# Side-chain replacements in a minibinder against a Rickettsia glycosyltransferase

The surface covered by this binder was a largely helical patch on a glycosyltransferase family 61 protein from Rickettsia. Aromatic and aliphatic side chains made up much of it, with polar groups and a few loop residues among them.

Target sequence: MVKKRFKKYFFKDNSKAYDKIYISRKYASTRKIVNEEELIEKIEKLGFKAIYLELSSPYEQAQLFNKAKIIVGPHGSGFANLIFSTPKCKLVEIDHGTTPPRSFYKRMANYMSCDYYPFYVDQTTEEHLEDDIKINIDEFIEFLRSICK

The binder had 94 residues and presented mainly its third and fourth helices to that patch.

Starting binder sequence: MSHRERLRELIERAERADDEELRRAAREAMEALDAVADYYPEAGDHIRRAIRIIAAFFRDDDPEFAEERRQVLLTALRQVLSVVAGYDERARRR

Modelled complex:
């Protein structure tokens, strides 16, 4: 009884409620997407909202993850907010194809009853930090469309 | 020390801890959060859910995931601090 009313109160504000979010690492020190501007332009046409977690309070970050149906972004600490996500939310994690693959946020998504979808890219060092990512946007868009079916 | 001051102290420790100290901070955080849940019963279920998540992910001792464990702990602590500060503000205005 109190639990239902209280839960409703904490996540009732819809000013930060988007069904599809992309978690940018633009202001991070590592694992940035070097062609992120073009990526964001393309996925915004699919209904994604680009999110810069550094511009949000802890409450707002939790609300964003709690309301999202699909969360996309590169591997990073922002995904710790998955602890606020709801069952059947889809997590798309862009990461390097290491052997073995990173499993932390896969395990977290599973714990939260979310569906996990990794998208692996090769590491690039062409013009940016060694861990930065250059993504094949057309390939990624096709991947996203296959998940949203 | 108030519950909010204790949570801030744990956040500061978790931000700079090495892995051994981080595990100690996580154990203390779960204890502190349990006390916070008793003190703010309206948030009790939310806070105790955070405790269960911290416990689950700190059971893994793989040093490769130390930074991810740090961020789970920090994210949980920062969110709970935000929630209880809101309760204190409302209580002060009544």
């Amino acid at each position: 009884m109190v639990k239902k009313r209280f839960k409703k109160y904490f996540f009732k504000d819809n000013s930060k409620a988007y069904d599809k979010i992309y978690i940018s690492r633009k202001y991070a020190s590592t694992r940035k997407i070097v062609n992120e501007e073009e990526l964001i332009e393309k996925i915004e046409k699919l209904g994604f909202k680009a999110i810069y977690l550094e511009l949000s309070s802890p409450y707002e970050q939790a609300q964003l993850f709690n309301k999202a149906k699909i969360i996309v972004g590169p591997h990073g600490s922002g995904f710790a907010n998955l602890i606020f996500s709801t069952p059947k939310c889809k997590l798309v994690e862009i990461d390097h194809g290491t052997t073995p693959p990173r499993s932390f946020y896969k395990r977290m998504a599973n714990y939260m009853s979310c569906d996990y979808y990794p998208f692996y890219v090769d590491q690039t060092t062409e013009e940016h930090l060694e861990d930065d990512i250059k993504i094949n946007i057309d390939e990624f868009i096709e991947f996203l469309r296959s998940i949203c079916k | 020390m108030s519950h909010r001051e204790r949570l801030r102290e744990l956040i500061e420790r978790a931000e700079r801890a090495d892995d051994e100290e981080l595990r100690r901070a996580a154990r203390e955080a779960m204890e502190a959060l349990d006390a916070v849940a008793d003190y703010y019963p309206e948030a009790g279920d939310h806070i105790r859910r955070a405790i269960r998540i911290i416990a689950a992910f700190f059971r893994d001792d793989d040093p490769e995931f130390a930074e991810e464990r740090r961020q789970v702990l920090l994210t949980a602590l920062r969110q709970v601090l935000s929630v209880v500060a809101g309760y204190d503000e409302r209580a002060r205005r009544r």

Nothing was measured in the lab: every structure and every outcome was a computed prediction. Each round made one or more replacements in the incumbent, the best design up to that point, and was judged against it.

## Round 1: E68→F

Binder E68, on helix 4, lay against the target's F104 and Y105. Its replacement by phenylalanine greatly weakened predicted affinity, and the starting design remained the incumbent. The binder shifted, bringing F68 to target F6 and F10, while helix 3 lost contacts with target I83 and F104. The new ring may have favored a different aromatic patch at the expense of the original fit.

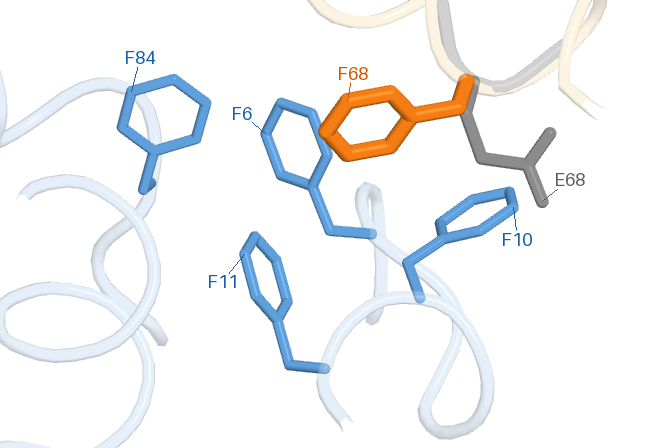
E68→F near target F6, F10, F11 and F84, with the old binder laid onto the new pose, the old side chain gray, the new one orange and target residues blue. Each close-up shows one of several predicted models, with close polar atoms joined by dashes; the discussion ignores those that don't recur across predictions.

## Round 2: R49→H

Binder R49, on helix 3, hydrogen-bonded to the backbone of target I83. Predicted affinity for the histidine variant stayed about the same, and arginine was retained. H49 only grazed target I83 and M112, which suggested that the hydrogen bond contributed little in this design.

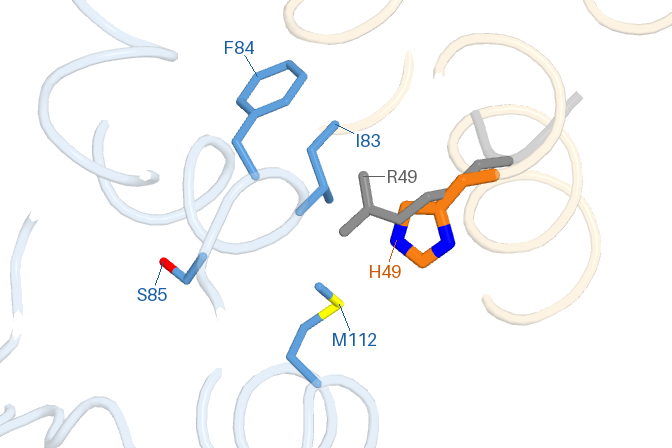
R49→H with target I83, F84, S85 and M112.

## Round 3: Q71→M

Binder Q71, on helix 4, rested against target S77. Methionine there was a predicted loss for binding and was dropped. M71 contacted target F104 instead, and binder R90 lost touch with target Y9. A polar amide probably suited the neighborhood of the serine better than a nonpolar chain did.

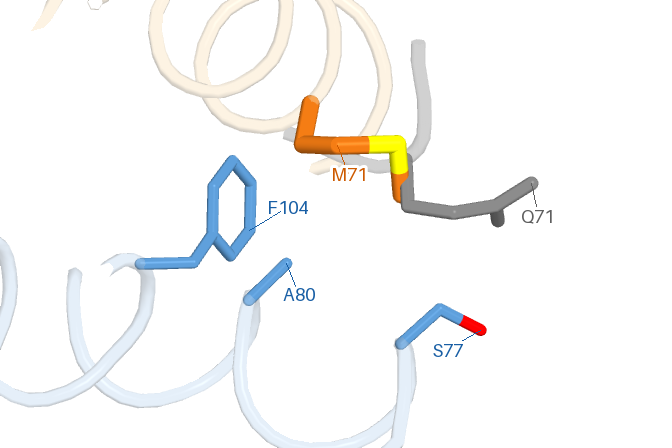
Q71→M with target S77, A80 and F104.

## Round 4: S82→D

Binder S82, farther along helix 4, scarcely reached target P58 and Y59. With aspartate in its place, binding was predicted to improve, and this variant became the incumbent.

D82 settled against both residues and formed hydrogen bonds to target S57 and the backbone of Y59. These lay at the start of a target helix, where exposed backbone amides commonly welcome a carboxylate, a likely reason for the gain. Elsewhere, binder R49 gained a hydrogen bond to the backbone of target S85 and binder I53 reached target M112, although binder R90 left target Y9.

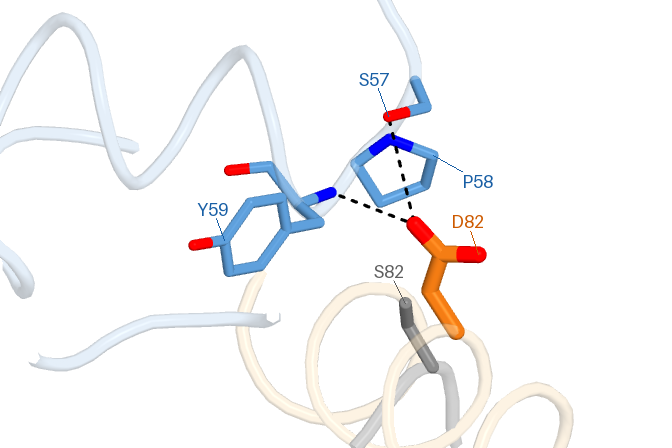
S82→D with target S57, P58 and Y59.

## Round 5: T75→Q

Binder T75, on helix 4, nestled among target A80, N81, I83 and F84. Glutamine weakened computed affinity, so threonine stayed. Q75 hydrogen-bonded to target Q61 and N81 but gave up the packing against A80, I83 and F84. The new polar bonds apparently did not repay the loss of a compact, branched residue's fit.

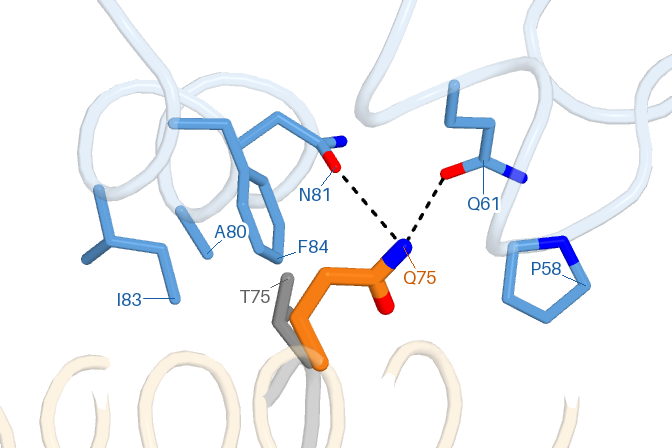
T75→Q with target P58, Q61, A80, N81, I83 and F84.

## Round 6: R78→E/R90→E

Both arginines belonged to binder helix 4, where R78 leaned on target P58 and R90 by then had no consistent partner. Predicted affinity for the double glutamate variant fell sharply, and the incumbent stood. The binder moved, leaving E78 with a marginal contact to P58 and E90 still unengaged. Reversing two charges may have upset the electrostatics of the interface, but this round could not divide the effect between them.

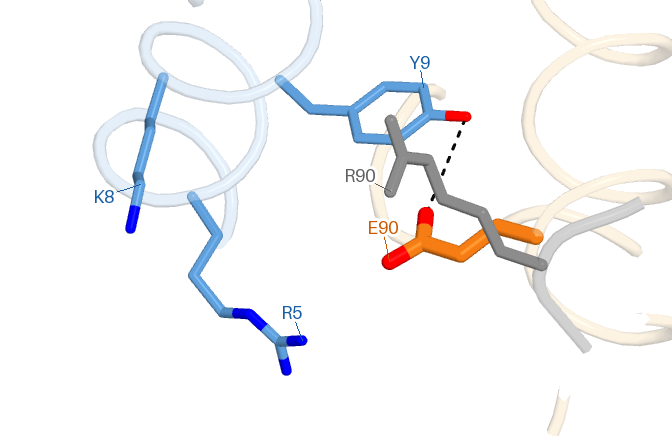
The R90→E replacement with target R5, K8 and Y9.

## Round 7: H46→F

In the incumbent, H46 on helix 3 sat against target F10 and F11. Phenylalanine was a large loss for modelled binding and was not kept. F46 met target F84 instead, binder Q79 lost target A62, and binder D82 lost its hydrogen bond to target S57. The larger, nonpolar ring seemed to need a different position, disturbing helix 4's contacts as well.

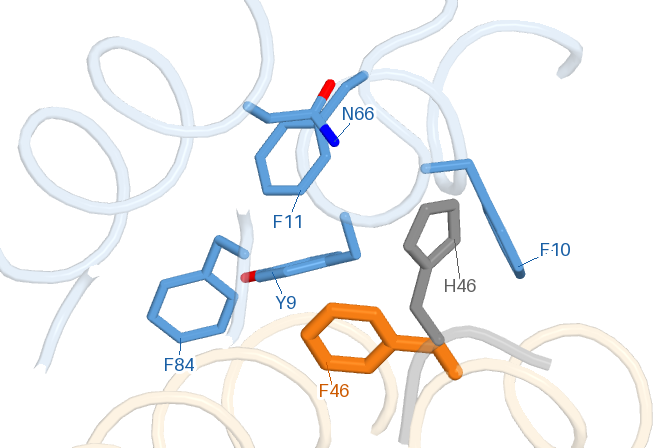
H46→F with target Y9, F10, F11, N66 and F84.

## Round 8: H46→V

The same histidine, beside target F10 and F11, was next replaced by valine. Binding was predicted to be badly compromised, and H46 remained. V46 only brushed F11, and the bond from binder D82 to target S57 again disappeared. With both a larger and a smaller hydrophobic residue faring poorly, the site appeared to prefer histidine's particular size, flatness and polarity.

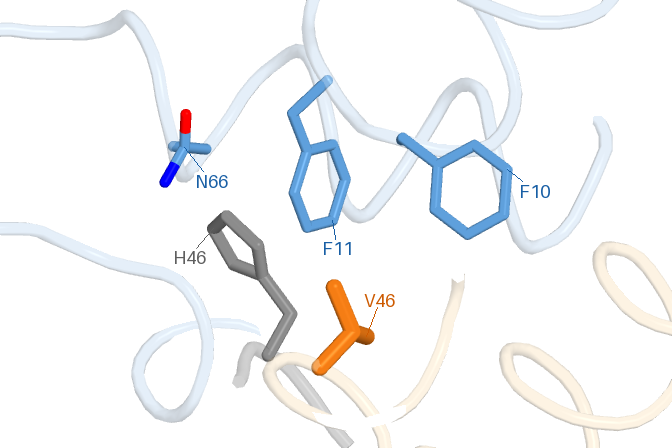
H46→V with target F10, F11 and N66.

## Round 9: Q71→M

Binder Q71, still against target S77, was replaced by methionine in the design that now carried D82. This lowered predicted affinity, and glutamine stayed. M71 kept the S77 contact this time, so its move to target F104 in round 3 could not account for both results. Loss of the amide was the common factor, though the contacts revealed no specific role for it.

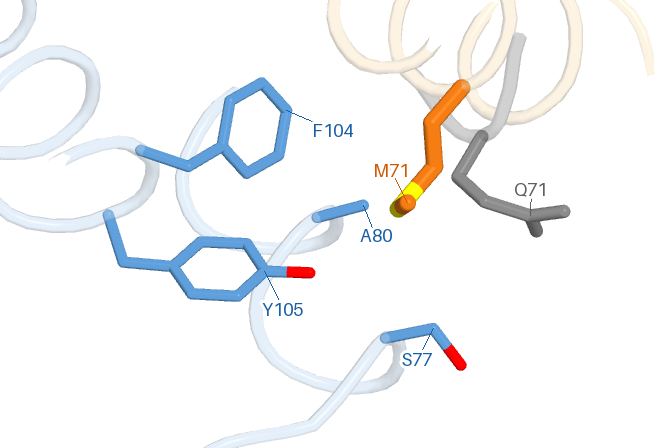
Q71→M with target S77, A80, F104 and Y105.

## Round 10: D82→N

Binder D82 lay against target P58 and Y59, hydrogen-bonded to S57 and the Y59 backbone. Computed affinity for the asparagine variant dropped steeply, and aspartate was retained. N82 kept only a faint contact with Y59, and binder R49 lost its bond to the backbone of target S85. Asparagine has nearly the shape of aspartate, so the comparison pointed to the charged carboxylate as the feature that both it and serine lacked.

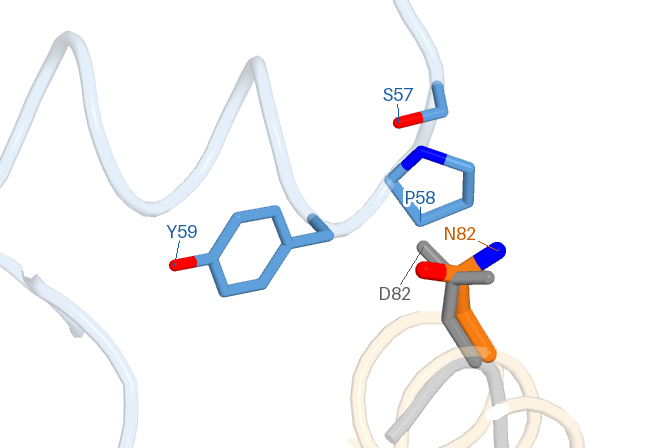
D82→N with target S57, P58 and Y59.

## Round 11: E42→Y/A76→L

Binder E42, on helix 3, skimmed target F6, while binder A76, on helix 4, just reached target I83 and F84. Enlarging them to tyrosine and leucine was a heavy predicted loss for binding, and neither was carried forward.

Y42 made firmer contact with F6, as did L76 with I83. However, binder R49 and D82 lost their hydrogen bonds to target S85 and S57 respectively, and binder I53 left target M112. The added bulk may have kept the rest of the interface from seating, though neither replacement was tested alone.

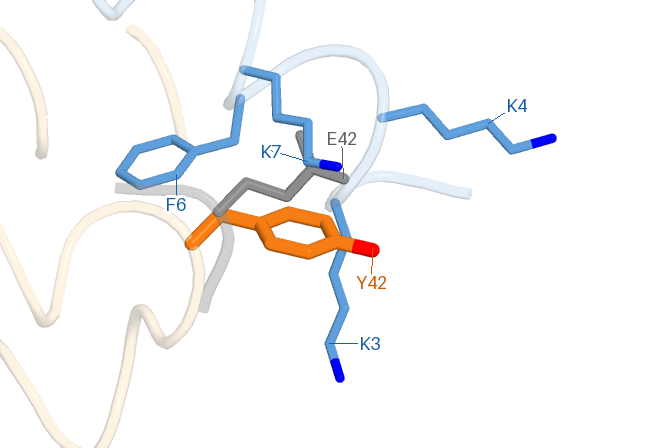
The E42→Y replacement with target K3, K4, F6 and K7.

## Round 12: R78→W

Binder R78, the neighbor of target P58, was replaced by tryptophan. In the model, binding was severely compromised, and the incumbent was unchanged. W78 still lay against the proline, so the contacts did not explain the result. Arginine's positive charge or flexibility may have mattered.

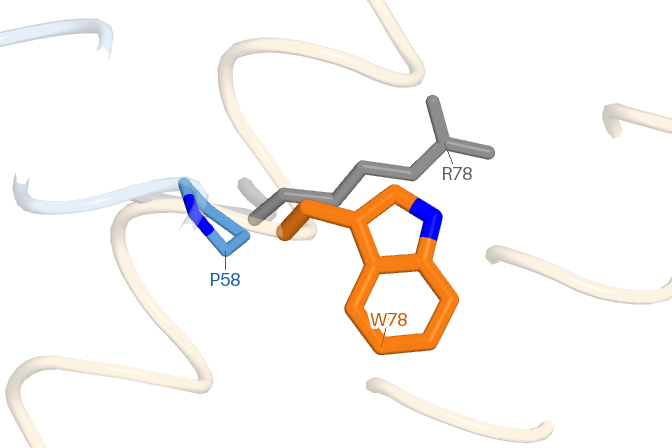
R78→W with target P58.

## Round 13: Q79→D

Binder Q79, on helix 4, contacted target A62 and F84. Aspartate weakened predicted affinity and was set aside. D79 held on to F84 but no longer reached A62, and binder R49 and I53 lost their respective links to target S85 and M112. A short, charged side chain was probably a poor match for these nonpolar partners.

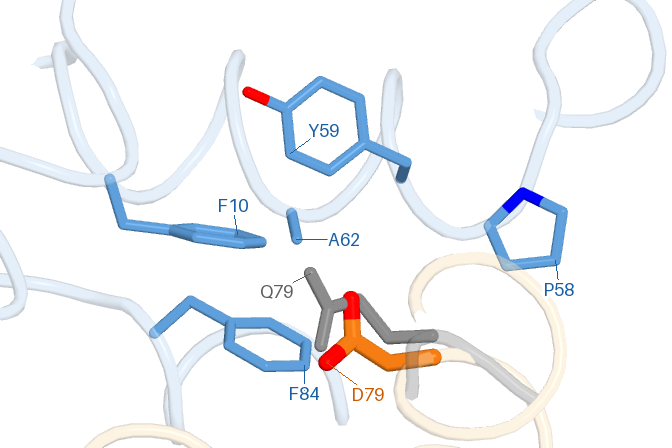
Q79→D with target F10, P58, Y59, A62 and F84.

## Round 14: Q79→L

Leucine then took the place of the same glutamine against target A62 and F84. Predicted affinity went far down, and Q79 stayed. L79 kept both partners and added target F10 and Y59, while binder R49 lost its bond to the backbone of target I83. The broader packing gave no clear account of so large a loss, although the branched side chain may have fitted awkwardly.

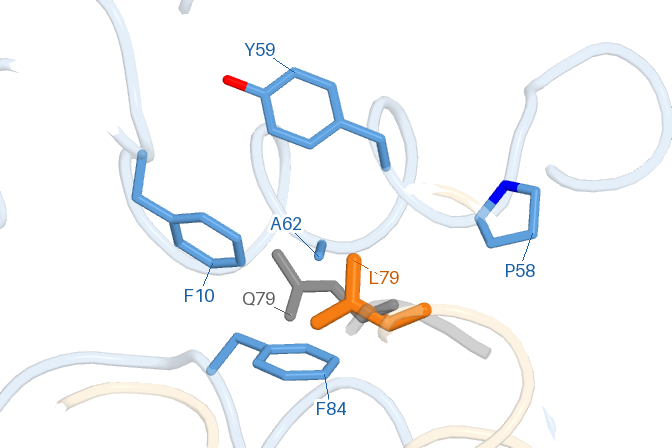
Q79→L with target F10, P58, Y59, A62 and F84.

## Round 15: Q79→F

Binder Q79, with its contacts to target A62 and F84, was next replaced by phenylalanine. This was a gain for predicted binding, and F79 joined D82 in the incumbent.

The ring fitted among target F11, Y59, A62 and F84, and binder V72 picked up target M108. Binder R49 lost its bond to target I83 here too, so that loss could not by itself explain leucine's result. Taken together, the variants suggested that this aromatic pocket rewarded a flat ring, and that hydrophobicity alone was insufficient.

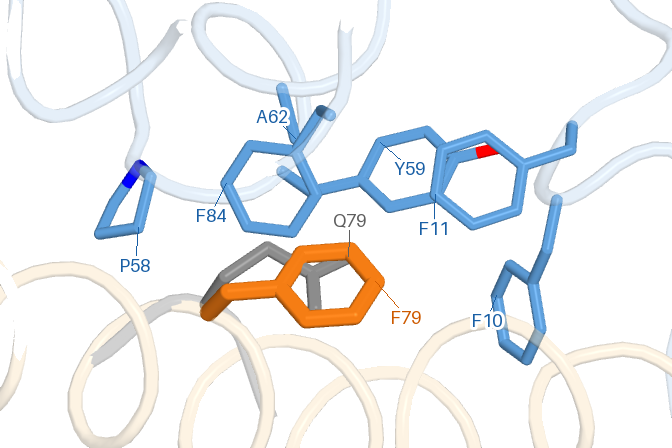
Q79→F with target F10, F11, P58, Y59, A62 and F84.

## Round 16: R78→E

Binder R78, still resting on target P58, was changed to glutamate, this time with binder R90 left alone. Binding was predicted to suffer greatly, and arginine was kept. E78 maintained contact with the proline, but the binder changed its placement on the target. This replacement could therefore have sufficed for the loss in round 6, although the background differed. As with tryptophan, touching P58 was not enough, and the long, positively charged side chain seemed to matter.

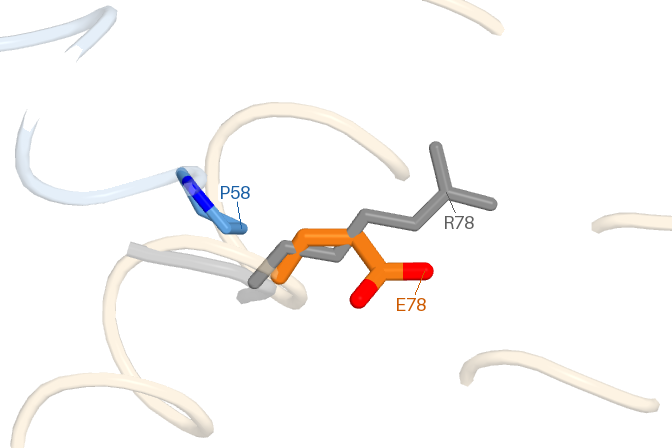
R78→E with target P58.

## Round 17: Y40→I/A50→L

Neither Y40, in a binder loop, nor A50, on helix 3, had a lasting contact with the target. Replacing them with isoleucine and leucine improved predicted affinity, and both entered the incumbent.

L50 reached target I83 and F84, whereas I40 only grazed target Y9. Binder E42 and A43 also closed onto Y9 and binder T75 gained contact with target I83, while binder H46 lost target F11. Filling space over a nonpolar patch was one plausible cause and a better seating near the loop another, but the paired change could not separate them.

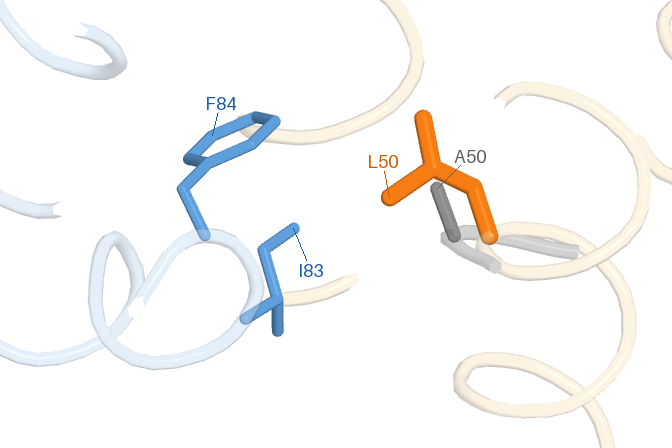
The A50→L replacement with target I83 and F84.

## Round 18: I40→F/F65→H

Both positions lay in binder loops, I40 at the edge of target Y9 and F65 against target F104 and R107. Predicted affinity for the variant with F40 and H65 was about the same, and the incumbent was retained. The binder nevertheless shifted: H65 met target F10, F40 found no stable partner, and binder A43 and D82 lost their packing with target Y9 and Y59 respectively. The contacts did not explain why this rearrangement cost so little.

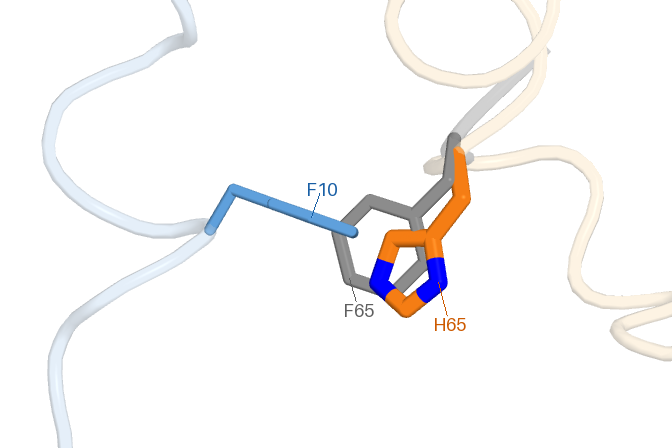
The F65→H replacement with target F10, the old binder laid onto the new pose.

## The resulting design: Y40→I/A50→L/Q79→F/S82→D

The best design overall was the incumbent from round 17. Its predicted binding ranked far above that of the start, and its interface was modelled with confidence.

Final binder sequence: MSHRERLRELIERAERADDEELRRAAREAMEALDAVADYIPEAGDHIRRLIRIIAAFFRDDDPEFAEERRQVLLTALRFVLDVVAGYDERARRR

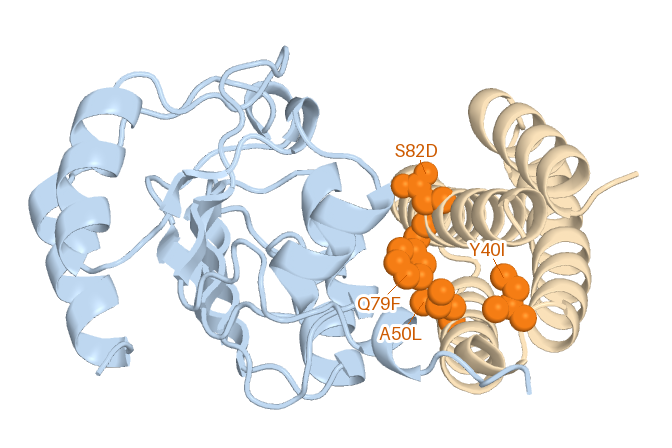
The whole final complex, with the target pale blue, the binder pale orange and the side chains that differ from the start as orange spheres.

## What this target wanted from a binder

The predictions favored a closely fitted, mostly nonpolar center over target I83 and F84. The binder supplied a compact threonine at 75, aliphatic side chains at 50 and 53, and an aromatic ring at 79 that also reached target F11, Y59 and A62. Leucine at 50 was supported only together with isoleucine at 40. Alongside, binder A56, F57, F65 and V72 covered the target helix bearing F104, M108 and Y111, and binder D60 formed a salt bridge with target R107, though none of these was varied alone.

Around that center, the predictions favored particular polar residues on the binder: aspartate at 82 for the backbone of target Y59, arginine at 78 beside P58, histidine at 46 against F10, glutamine at 71 by S77, and glutamate at 68 by F104 and Y105.

They disfavored removing the charge at binder position 82, glutamate or tryptophan at 78, aspartate or leucine at 79, glutamine at 75, the hydrophobic replacements tried at 46, 68 and 71, and enlarging 42 and 76 together. Extra contacts alone were a poor guide, and predicted binding appeared to depend on matching the shape and charge of each side chain to its own part of the surface.